# Mutating a minibinder against a Cypionkella FixH family protein

The target is a FixH family protein from Cypionkella, possibly a single domain of it. The binding site combines β-strands with neighbouring loops, and the binder is a helical miniprotein of 75 residues.

Target sequence: MNIKHPARSFVLAQALTLAATFGALAAPEDYTFKIIGSELHQGAGAAITVSPTDLRTNAPASDAVIFTTRLDMAPEGMEGMTTPVEAVASGIPGQYQFKADLAMAGDWRFQIAAKVQGEAETVQGELILGVKP

Starting binder: MSEEEREEAKAELRELRAEMAPKMSNSELRVIPEKEFNAIEAEIRRRFESGDIDIDDMSDYEKLIYIFFLEELLA

Predicted structure:
Amino acid sequence: MNIKHPARSFVLAQALTLAATFGALAAPEDYTFKIIGSELHQGAGAAITVSPTDLRTNAPASDAVIFTTRLDMAPEGMEGMTTPVEAVASGIPGQYQFKADLAMAGDWRFQIAAKVQGEAETVQGELILGVKP
Amino acid sequence: MSEEEREEAKAELRELRAEMAPKMSNSELRVIPEKEFNAIEAEIRRRFESGDIDIDDMSDYEKLIYIFFLEELLA
């Protein structure tokens, strides 16, 4: 199956203006994840809040659906040090809250994958979380 | 996918987006456990390929993942 179909008007009238289809599709790199809130401390049940943000508009992507998360200590050379990430309900559109046990102080890597409506490809992001004792 | 099938998928996507848009204020739809997401996506792909999609049998999770499936398909 091949889904290439030039719009018939494109082929006839607009062949020279293929550049006119510019920027219609947002790309996964147009999104980033931002950490929201106060500093993180070593301990059980740490709250981690992130906001997917559309860099083109600087607005939250409140329709994003996060379906993959991973938290590990790869920045400290301990990629095998992971902890379960649990979603927590958030009443604020565009803010996504999680709980995790942060057993060690240091830098943690929080990897996220999300689907955003209007985006064909998965949006992927990575945050470095500084965890204090 | 044929031109006719592509137009049918586009029409279905428009209807699903309209249905789901007011429901996105529900925080339960904004994070879907990875295993559940993957299982639903795989079932949707199987049913789509066999012509067995029935939207009336879908939960809100399933409809949302089907939107993403259709967006990827139509890209």
């Amino acid at each position: 199956m091949n889904i290439k179909h030039p719009a018939r008007s494109f082929v006839l009238a607009q062949a020279l203006t293929l550049a006119a289809t510019f920027g219609a599709l947002a790309a996964p790199e147009d999104y980033t994840f931002k950490i929201i809130g106060s500093e993180l401390h070593q301990g059980a049940g740490a709250a981690i809040t992130v906001s997917p943000t559309d860099l083109r508009t600087n607005a939250p992507a409140s329709d994003a659906v996060i379906f993959t998360t991973r938290l590990d200590m790869a920045p400290e050379g301990m990629e095998g040090m992971t902890t379960p990430v649990e979603a927590v309900a958030s009443g604020i559109p565009g803010q996504y809250q999680f709980k995790a046990d942060l057993a060690m102080a240091g830098d943690w890597r929080f990897q996220i994958a999300a689907k955003v409506q209007g985006e064909a490809e998965t949006v992927q992001g990575e945050l470095i979380l500084g965890v204090k004792p | 996918m044929s031109e006719e099938e592509r137009e049918e998928a586009k029409a279905e996507l428009r209807e699903l987006r309209a249905e789901m848009a007011p429901k996105m204020s529900n925080s339960e739809l904004r994070v879907i456990p990875e295993k559940e997401f993957n299982a639903i996506e795989a079932e949707i792909r199987r049913r789509f390929e066999s012509g067995d999609i029935d939207i009336d049998d879908m939960s809100d999770y399933e409809k949302l993942i089907y939107i993403f499936f259709l967006e990827e398909l139509l890209a």

Every structure and binding outcome here is a computer prediction, with nothing measured in the lab.

The site includes target strand residues V65 to T68, Y96 and K115, along with loops around D63, S90 and Q117. The binder meets it with the loop following helix 1 and with helices 2 and 3. Each design is made from and compared with the baseline, the best design so far.

## F68->E

Binder F68, in helix 3, packs against target V65, K115, V116 and Q117. F68->E on this target: probably a large impairment to binding. The model finds no reliable placement for the binder. Glutamate likely cannot replace a ring lying on valines and the hydrocarbon parts of polar side chains, even with a lysine nearby.

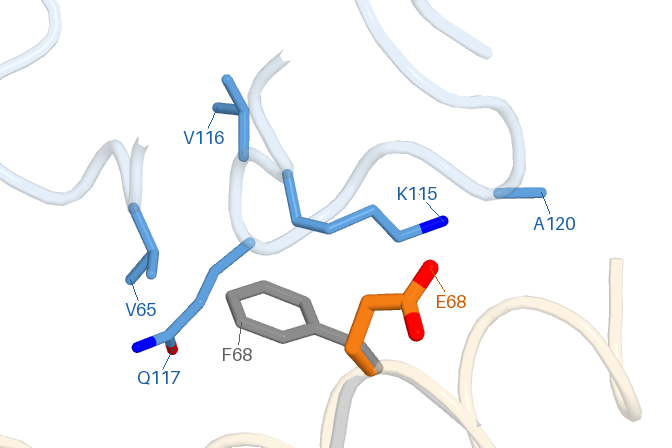
F68->E overlaid on the earlier pose near target V65, K115, V116 and Q117, with the old side chain gray, the new one orange and target residues blue. In every panel, a dashed line is a polar contact in that particular model; a bond that most other predictions lack is treated as absent in the text.

## R6->L + F68->Q

Binder R6, in helix 1, has no persistent target contact, while F68 covers the V65 patch. Benchmarked against the baseline, this variant ranks far lower for predicted binding. Its docking is uncertain. R6->L is not isolated, but failure with neutral glutamine would fit the idea that losing the ring matters beyond any charge effect.

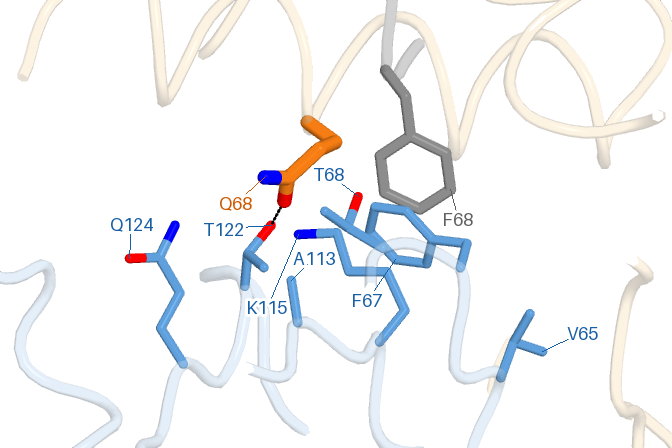
F68->Q with target V65, F67, T68 and K115.

## F68->H

Histidine replaces the binder phenyl ring that rests on target V65 and K115 to Q117. From what the model says, this likely diminishes binding greatly. No dependable pose emerges. Histidine is aromatic but smaller and more polar, suggesting that the patch needs a nonpolar surface as well as a flat one.

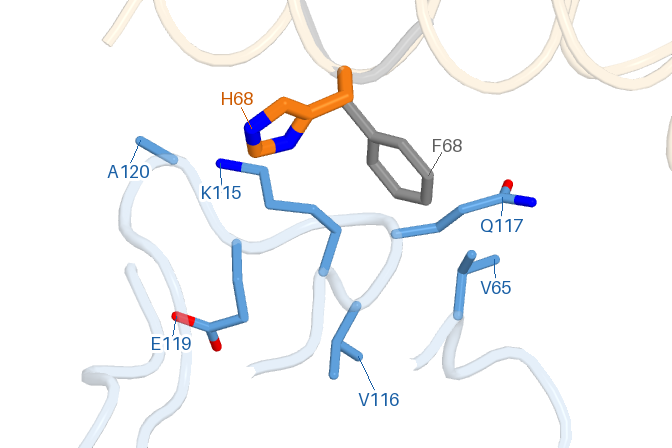
F68->H overlaid on the earlier pose near target V65, K115, V116 and Q117.

## S27->P

Binder S27, in the loop after helix 1, only grazes target A89 and S90. The computed verdict on S27->P is beneficial, and it joins the baseline. Proline packs against both residues. Its ring offers a small nonpolar surface and restricts the backbone, which may steady the loop against the target.

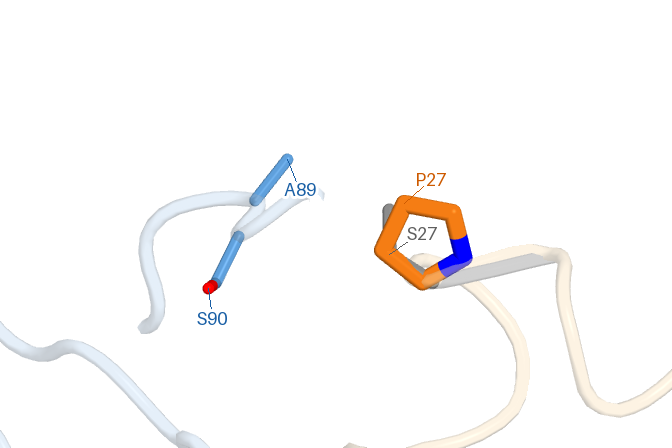
S27->P beside target A89 and S90.

## M24->K

Binder M24, in helix 1, leans on target D63. M24->K at this site: a probable impairment to binding, so methionine stays. Lysine keeps the packing and adds a salt bridge to D63, while binder P27 loses touch with target S90. An exposed ion pair competes with water and may not repay the loss of methionine's nonpolar character.

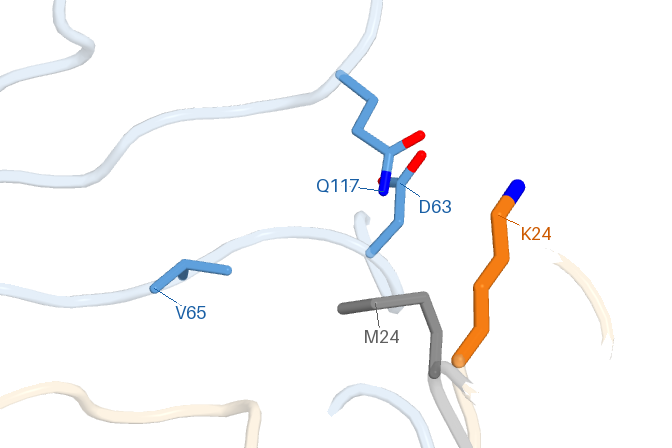
M24->K with target D63, V65 and Q117.

## I32->M

Binder loop residue I32 packs on target V65 and makes a backbone hydrogen bond with I66. Against the baseline, the I32->M variant ranks lower for predicted binding. Both interactions survive, but the pose shifts and binder P27 leaves target S90. Isoleucine's β-branching favors an extended backbone, so it may support this strand-like pairing better than flexible methionine.

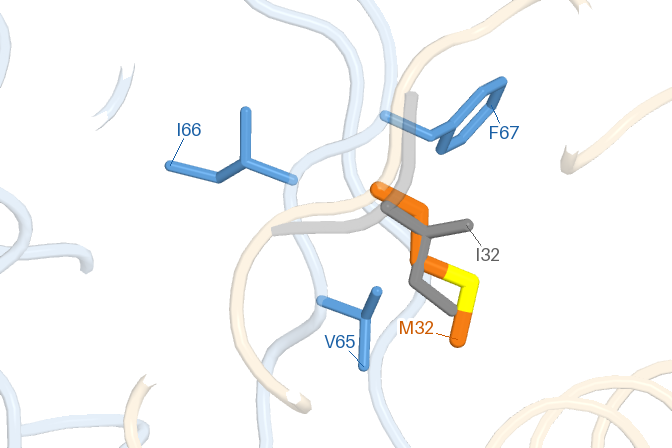
I32->M near target V65, I66 and F67, with the old binder overlaid on the new pose.

## E71->I

Binder E71, in helix 3, packs on target Q117 and hydrogen-bonds to the G118 backbone. According to the model, E71->I likely has little effect on binding, and it is not kept.

Isoleucine retains the packing but loses the hydrogen bond. In a shifted pose, binder R17 gains a salt bridge to target D63 and a hydrogen bond to Q117, and binder R30 bonds to the target's Q95 backbone. Binder P27 and E34 lose packing on target S90 and T68, respectively. The gains and losses may cancel.

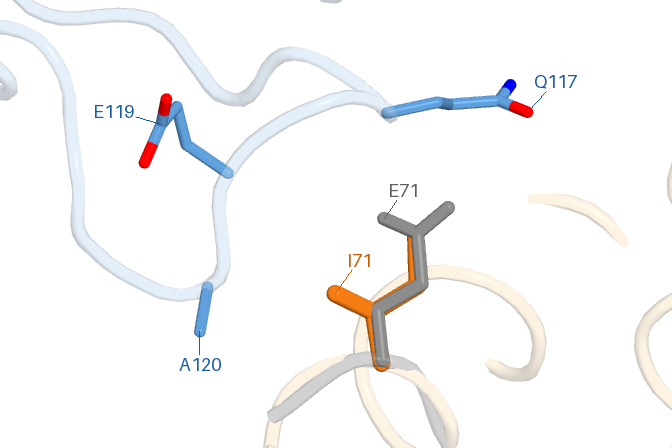
E71->I near target Q117, E119 and A120, with the old binder overlaid on the new pose.

## R30->G

Binder loop residue R30 pairs its backbone with target I66, hydrogen-bonds to the S90 backbone and packs on Y96. The computed verdict on R30->G is strongly detrimental.

Of these interactions, only the backbone pairing remains. The binder shifts, its I32 and E34 settling against target F67 while its P27 and I32 lose S90 and V65, respectively. Arginine's long side chain probably anchors the loop, and glycine both removes that anchor and loosens the chain.

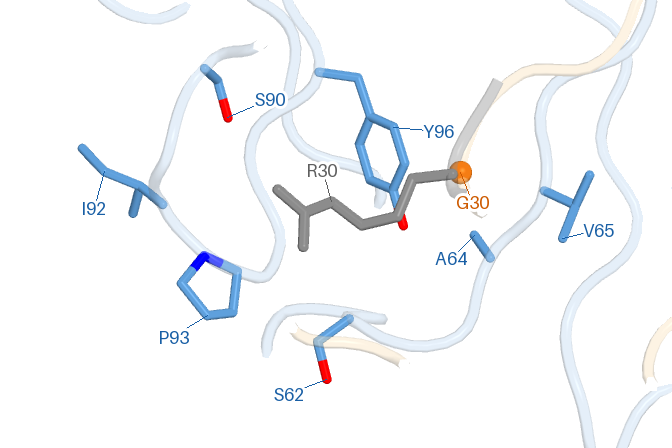
R30->G with target V65, S90, I92 and Y96.

## R17->Q + F68->Y

Binder R17, in helix 1, skims target Q117 and G118, and F68 sits on the V65 patch. This pair on the target: probably a severe impairment to binding. The model cannot place the binder with confidence. A poorly accommodated tyrosine hydroxyl would fit the other polar replacements at position 68, but R17->Q may also contribute.

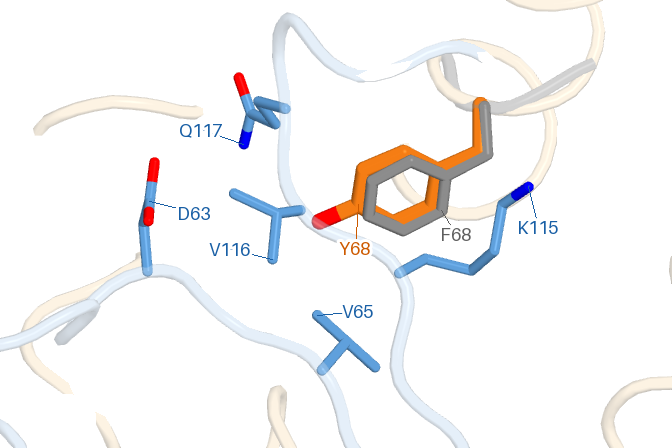
F68->Y overlaid on the earlier pose near target V65, K115, V116 and Q117.

## F37->W + E72->G

Binder F37, in helix 2, packs on target F67 and K115, while E72, in helix 3, just brushes A120. Compared with the baseline, the variant ranks much lower for predicted binding.

Tryptophan keeps K115 but trades F67 for V65, and glycine makes no lasting contact. The pose moves: binder R30 reaches the target's Q95 backbone, binder E34 meets F67, and binder P27 loses S90. The larger ring may fit poorly, or glycine may weaken helix 3; this design cannot separate the two.

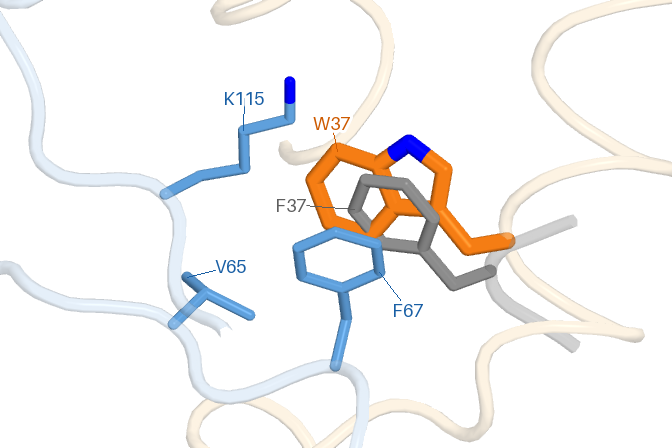
F37->W with target V65, F67 and K115.

## R17->N + V31->W

Binder R17 lies at the fringe of target Q117 and G118, and loop residue V31 nestles against target I66, A87 and F98. The model suggests that these mutations likely diminish binding sharply. No convincing complex forms. Tryptophan may be too bulky for the space valine fills, although neither change is tested alone.

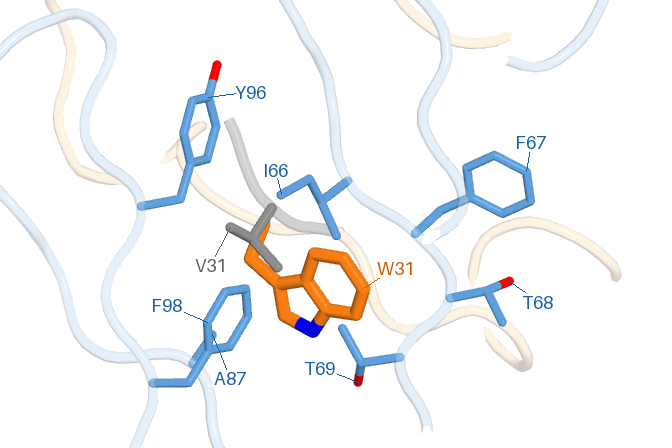
V31->W overlaid on the earlier pose near target I66, A87 and F98.

## R30->E + E34->L

Binder R30 engages target I66, S90 and Y96, while E34, in helix 2, packs on and hydrogen-bonds to target T68. The computed verdict on the pair is highly detrimental. The binding pose is unresolved. Glutamate lacks arginine's reach and hydrogen-bond donors, and leucine's side chain cannot bond to threonine. R30->G makes position 30 a plausible cause, without clearing E34->L.

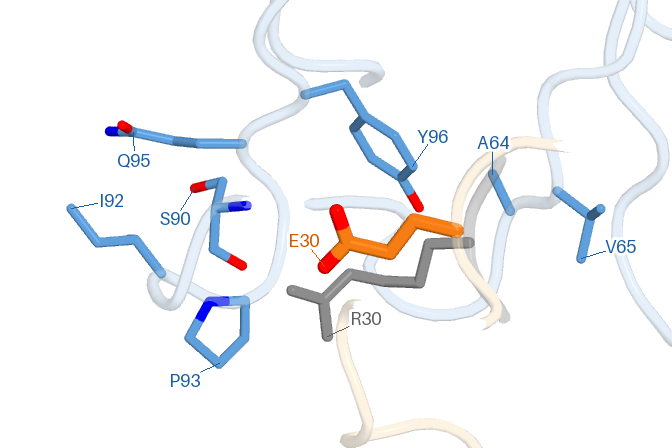
R30->E overlaid on the earlier pose near target S90, Q95 and Y96.

## E15->R

Binder E15, in helix 1, has no regular contact with the target. E15->R: probably a wash for binding, leaving the baseline unchanged. Arginine also stays clear of the target, which likely explains why the charge reversal is tolerated. Binder M24 and P27 lose their packing on target D63 and S90, respectively, so those contacts appear dispensable here.

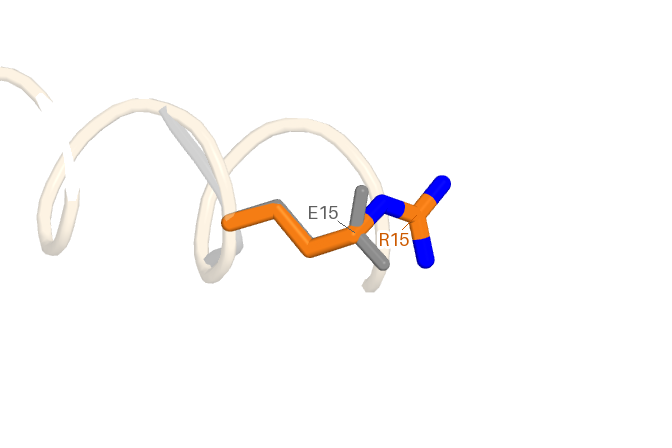
E15->R with the old binder overlaid on the new pose and no target residue close enough to draw.

## F37->D

This mutation replaces the binder ring lying against target F67 and K115. Benchmarked against the baseline, F37->D ranks far lower for predicted binding. The model settles on no trustworthy pose. Aspartate could in principle pair with lysine, but it is short and charged, and probably cannot cover F67 or the hydrocarbon stem of K115.

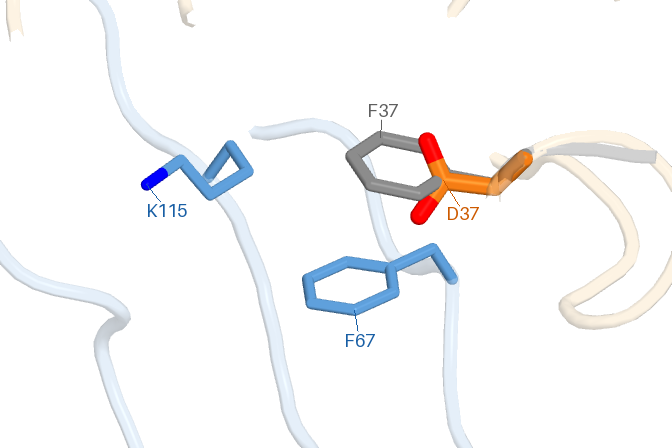
F37->D overlaid on the earlier pose near target F67 and K115.

## E8->R + N38->Y

Neither binder E8, in helix 1, nor N38, in helix 2, makes a sustained target contact. From what the model says, the pair likely enhances binding, and both mutations enter the baseline. Tyrosine packs on target F67, next to binder F37, while R8 remains out of contact. Added aromatic packing is the likelier explanation, though neither mutation is isolated.

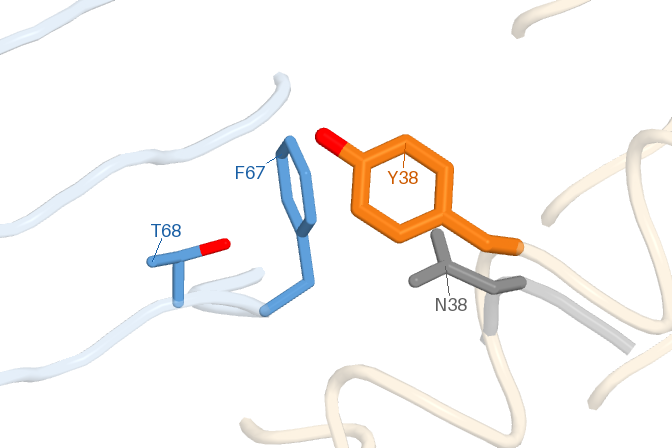
N38->Y beside target F67 and T68.

## E71->D

Binder E71 rests on target Q117 and hydrogen-bonds to the G118 backbone. The computed verdict on E71->D is beneficial, and it is carried forward. Aspartate keeps the hydrogen bond and packs on G118 instead of Q117. The shorter side chain may make that bond with less flexibility to lose. Since isoleucine was tolerated earlier, the bond looks like a refinement rather than a requirement.

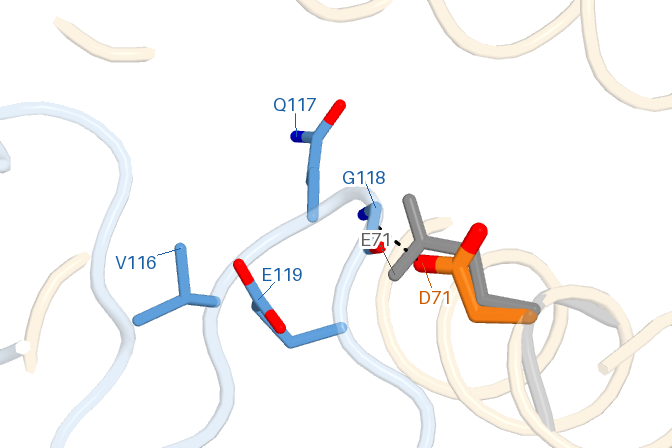
E71->D near target Q117, G118 and E119, with the old binder overlaid on the new pose.

## R17->M + F37->I

Binder R17 lightly touches target Q117 and G118, and F37 lies on target F67 and K115. These mutations together: probably a major impairment to binding. No pose is predicted with confidence. Isoleucine is nonpolar but lacks a flat ring, so shape may matter at position 37. The role of R17 stays open, as it changes only alongside a residue with substantial contacts.

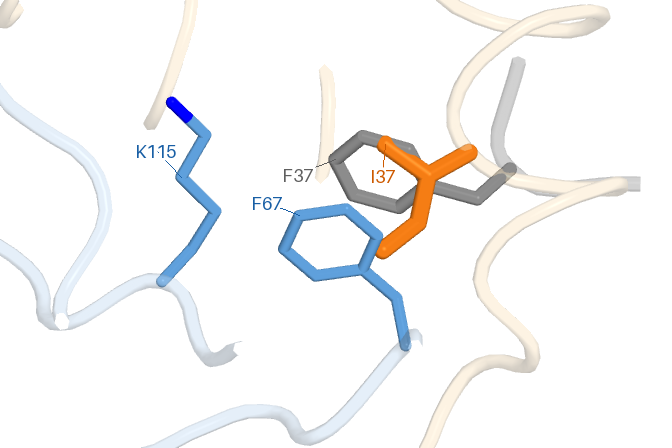
F37->I overlaid on the earlier pose near target F67 and K115.

## L64->V

Binder L64, in helix 3, makes only glancing contact with target V65 and Q117 in this baseline. By comparison, the L64->V variant ranks far lower for predicted binding.

Valine grazes V65 alone. Binder R30 swaps its hydrogen bond to the target's S90 backbone for bonds to those of I92 and Q95, and binder E34 gains a backbone bond with target F67. These contacts do not readily explain so large a drop. Valine, smaller and less suited to helices, may disturb the binder's own packing.

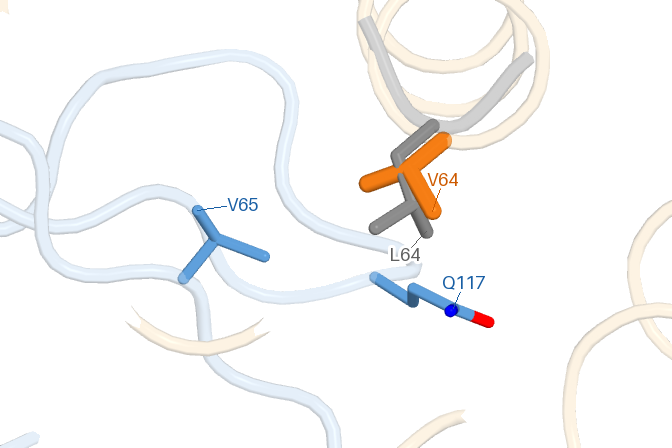
L64->V with target V65 and Q117.

## E7->A

Binder E7, in helix 1, makes no steady contact with the target. The model indicates that E7->A likely leaves binding about the same, and it is not adopted. Alanine makes no contact either, consistent with a position that contributes little to the interface.

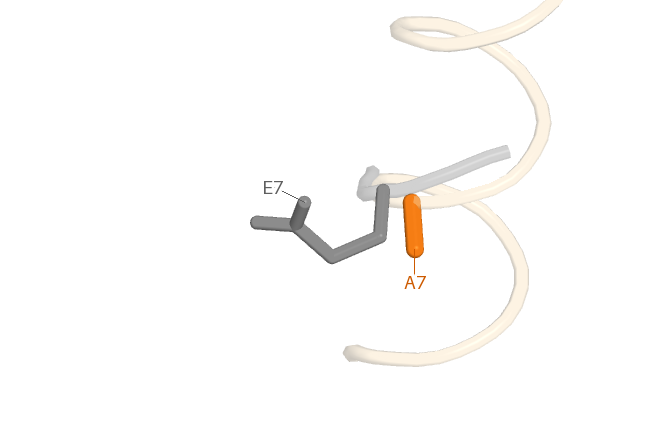
E7->A, with no target residue close enough to draw.

## What this target wants from a binder

The best design carries E8->R + S27->P + N38->Y + E71->D. It ranks far above the starting binder for predicted binding, and its modelled interface is confident.

Final binder: MSEEERERAKAELRELRAEMAPKMSNPELRVIPEKEFYAIEAEIRRRFESGDIDIDDMSDYEKLIYIFFLDELLA

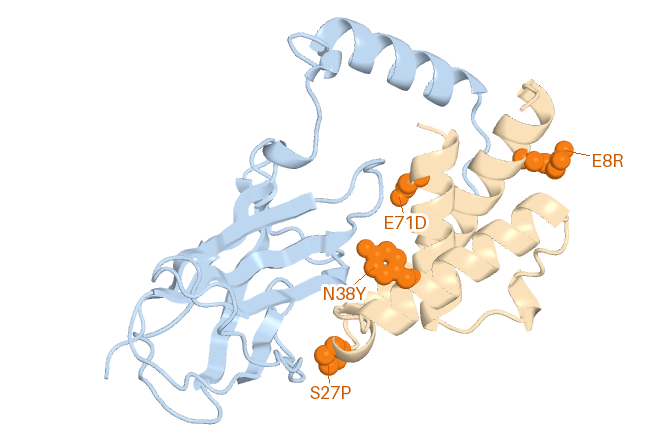
The whole final complex, with the target pale blue, the binder pale orange and side chains that differ from the start as orange spheres.

The predictions favor a binder loop that pairs with the backbone of target I66 through positions 30 and 32. Arginine at 30 reaches target S90 and Y96, and isoleucine at 32 packs on V65. Between them, compact V31 fits against target I66, A87 and F98, though the case against more bulk there rests on a double mutation.

They also favor phenylalanine at binder 68, over target V65 and K115 to Q117, and at binder 37, against target F67 and K115. Every design replacing either ring is predicted to be much worse, with the clearest evidence against polar or charged substitutes.

Around this core, the preferred binder residues are proline at 27 against target A89, short acidic D71 at the target's G118 backbone, and probably tyrosine at 38 on target F67. Binder E34 and I67 keep their contacts with target T68 and Q117, respectively, but are not tested alone.

The predictions argue against glycine at binder 30, shortening L64 to valine despite its slight target contact, and trading M24 for a lysine salt bridge. Single changes at binder 7 and 15, away from the target, make little predicted difference.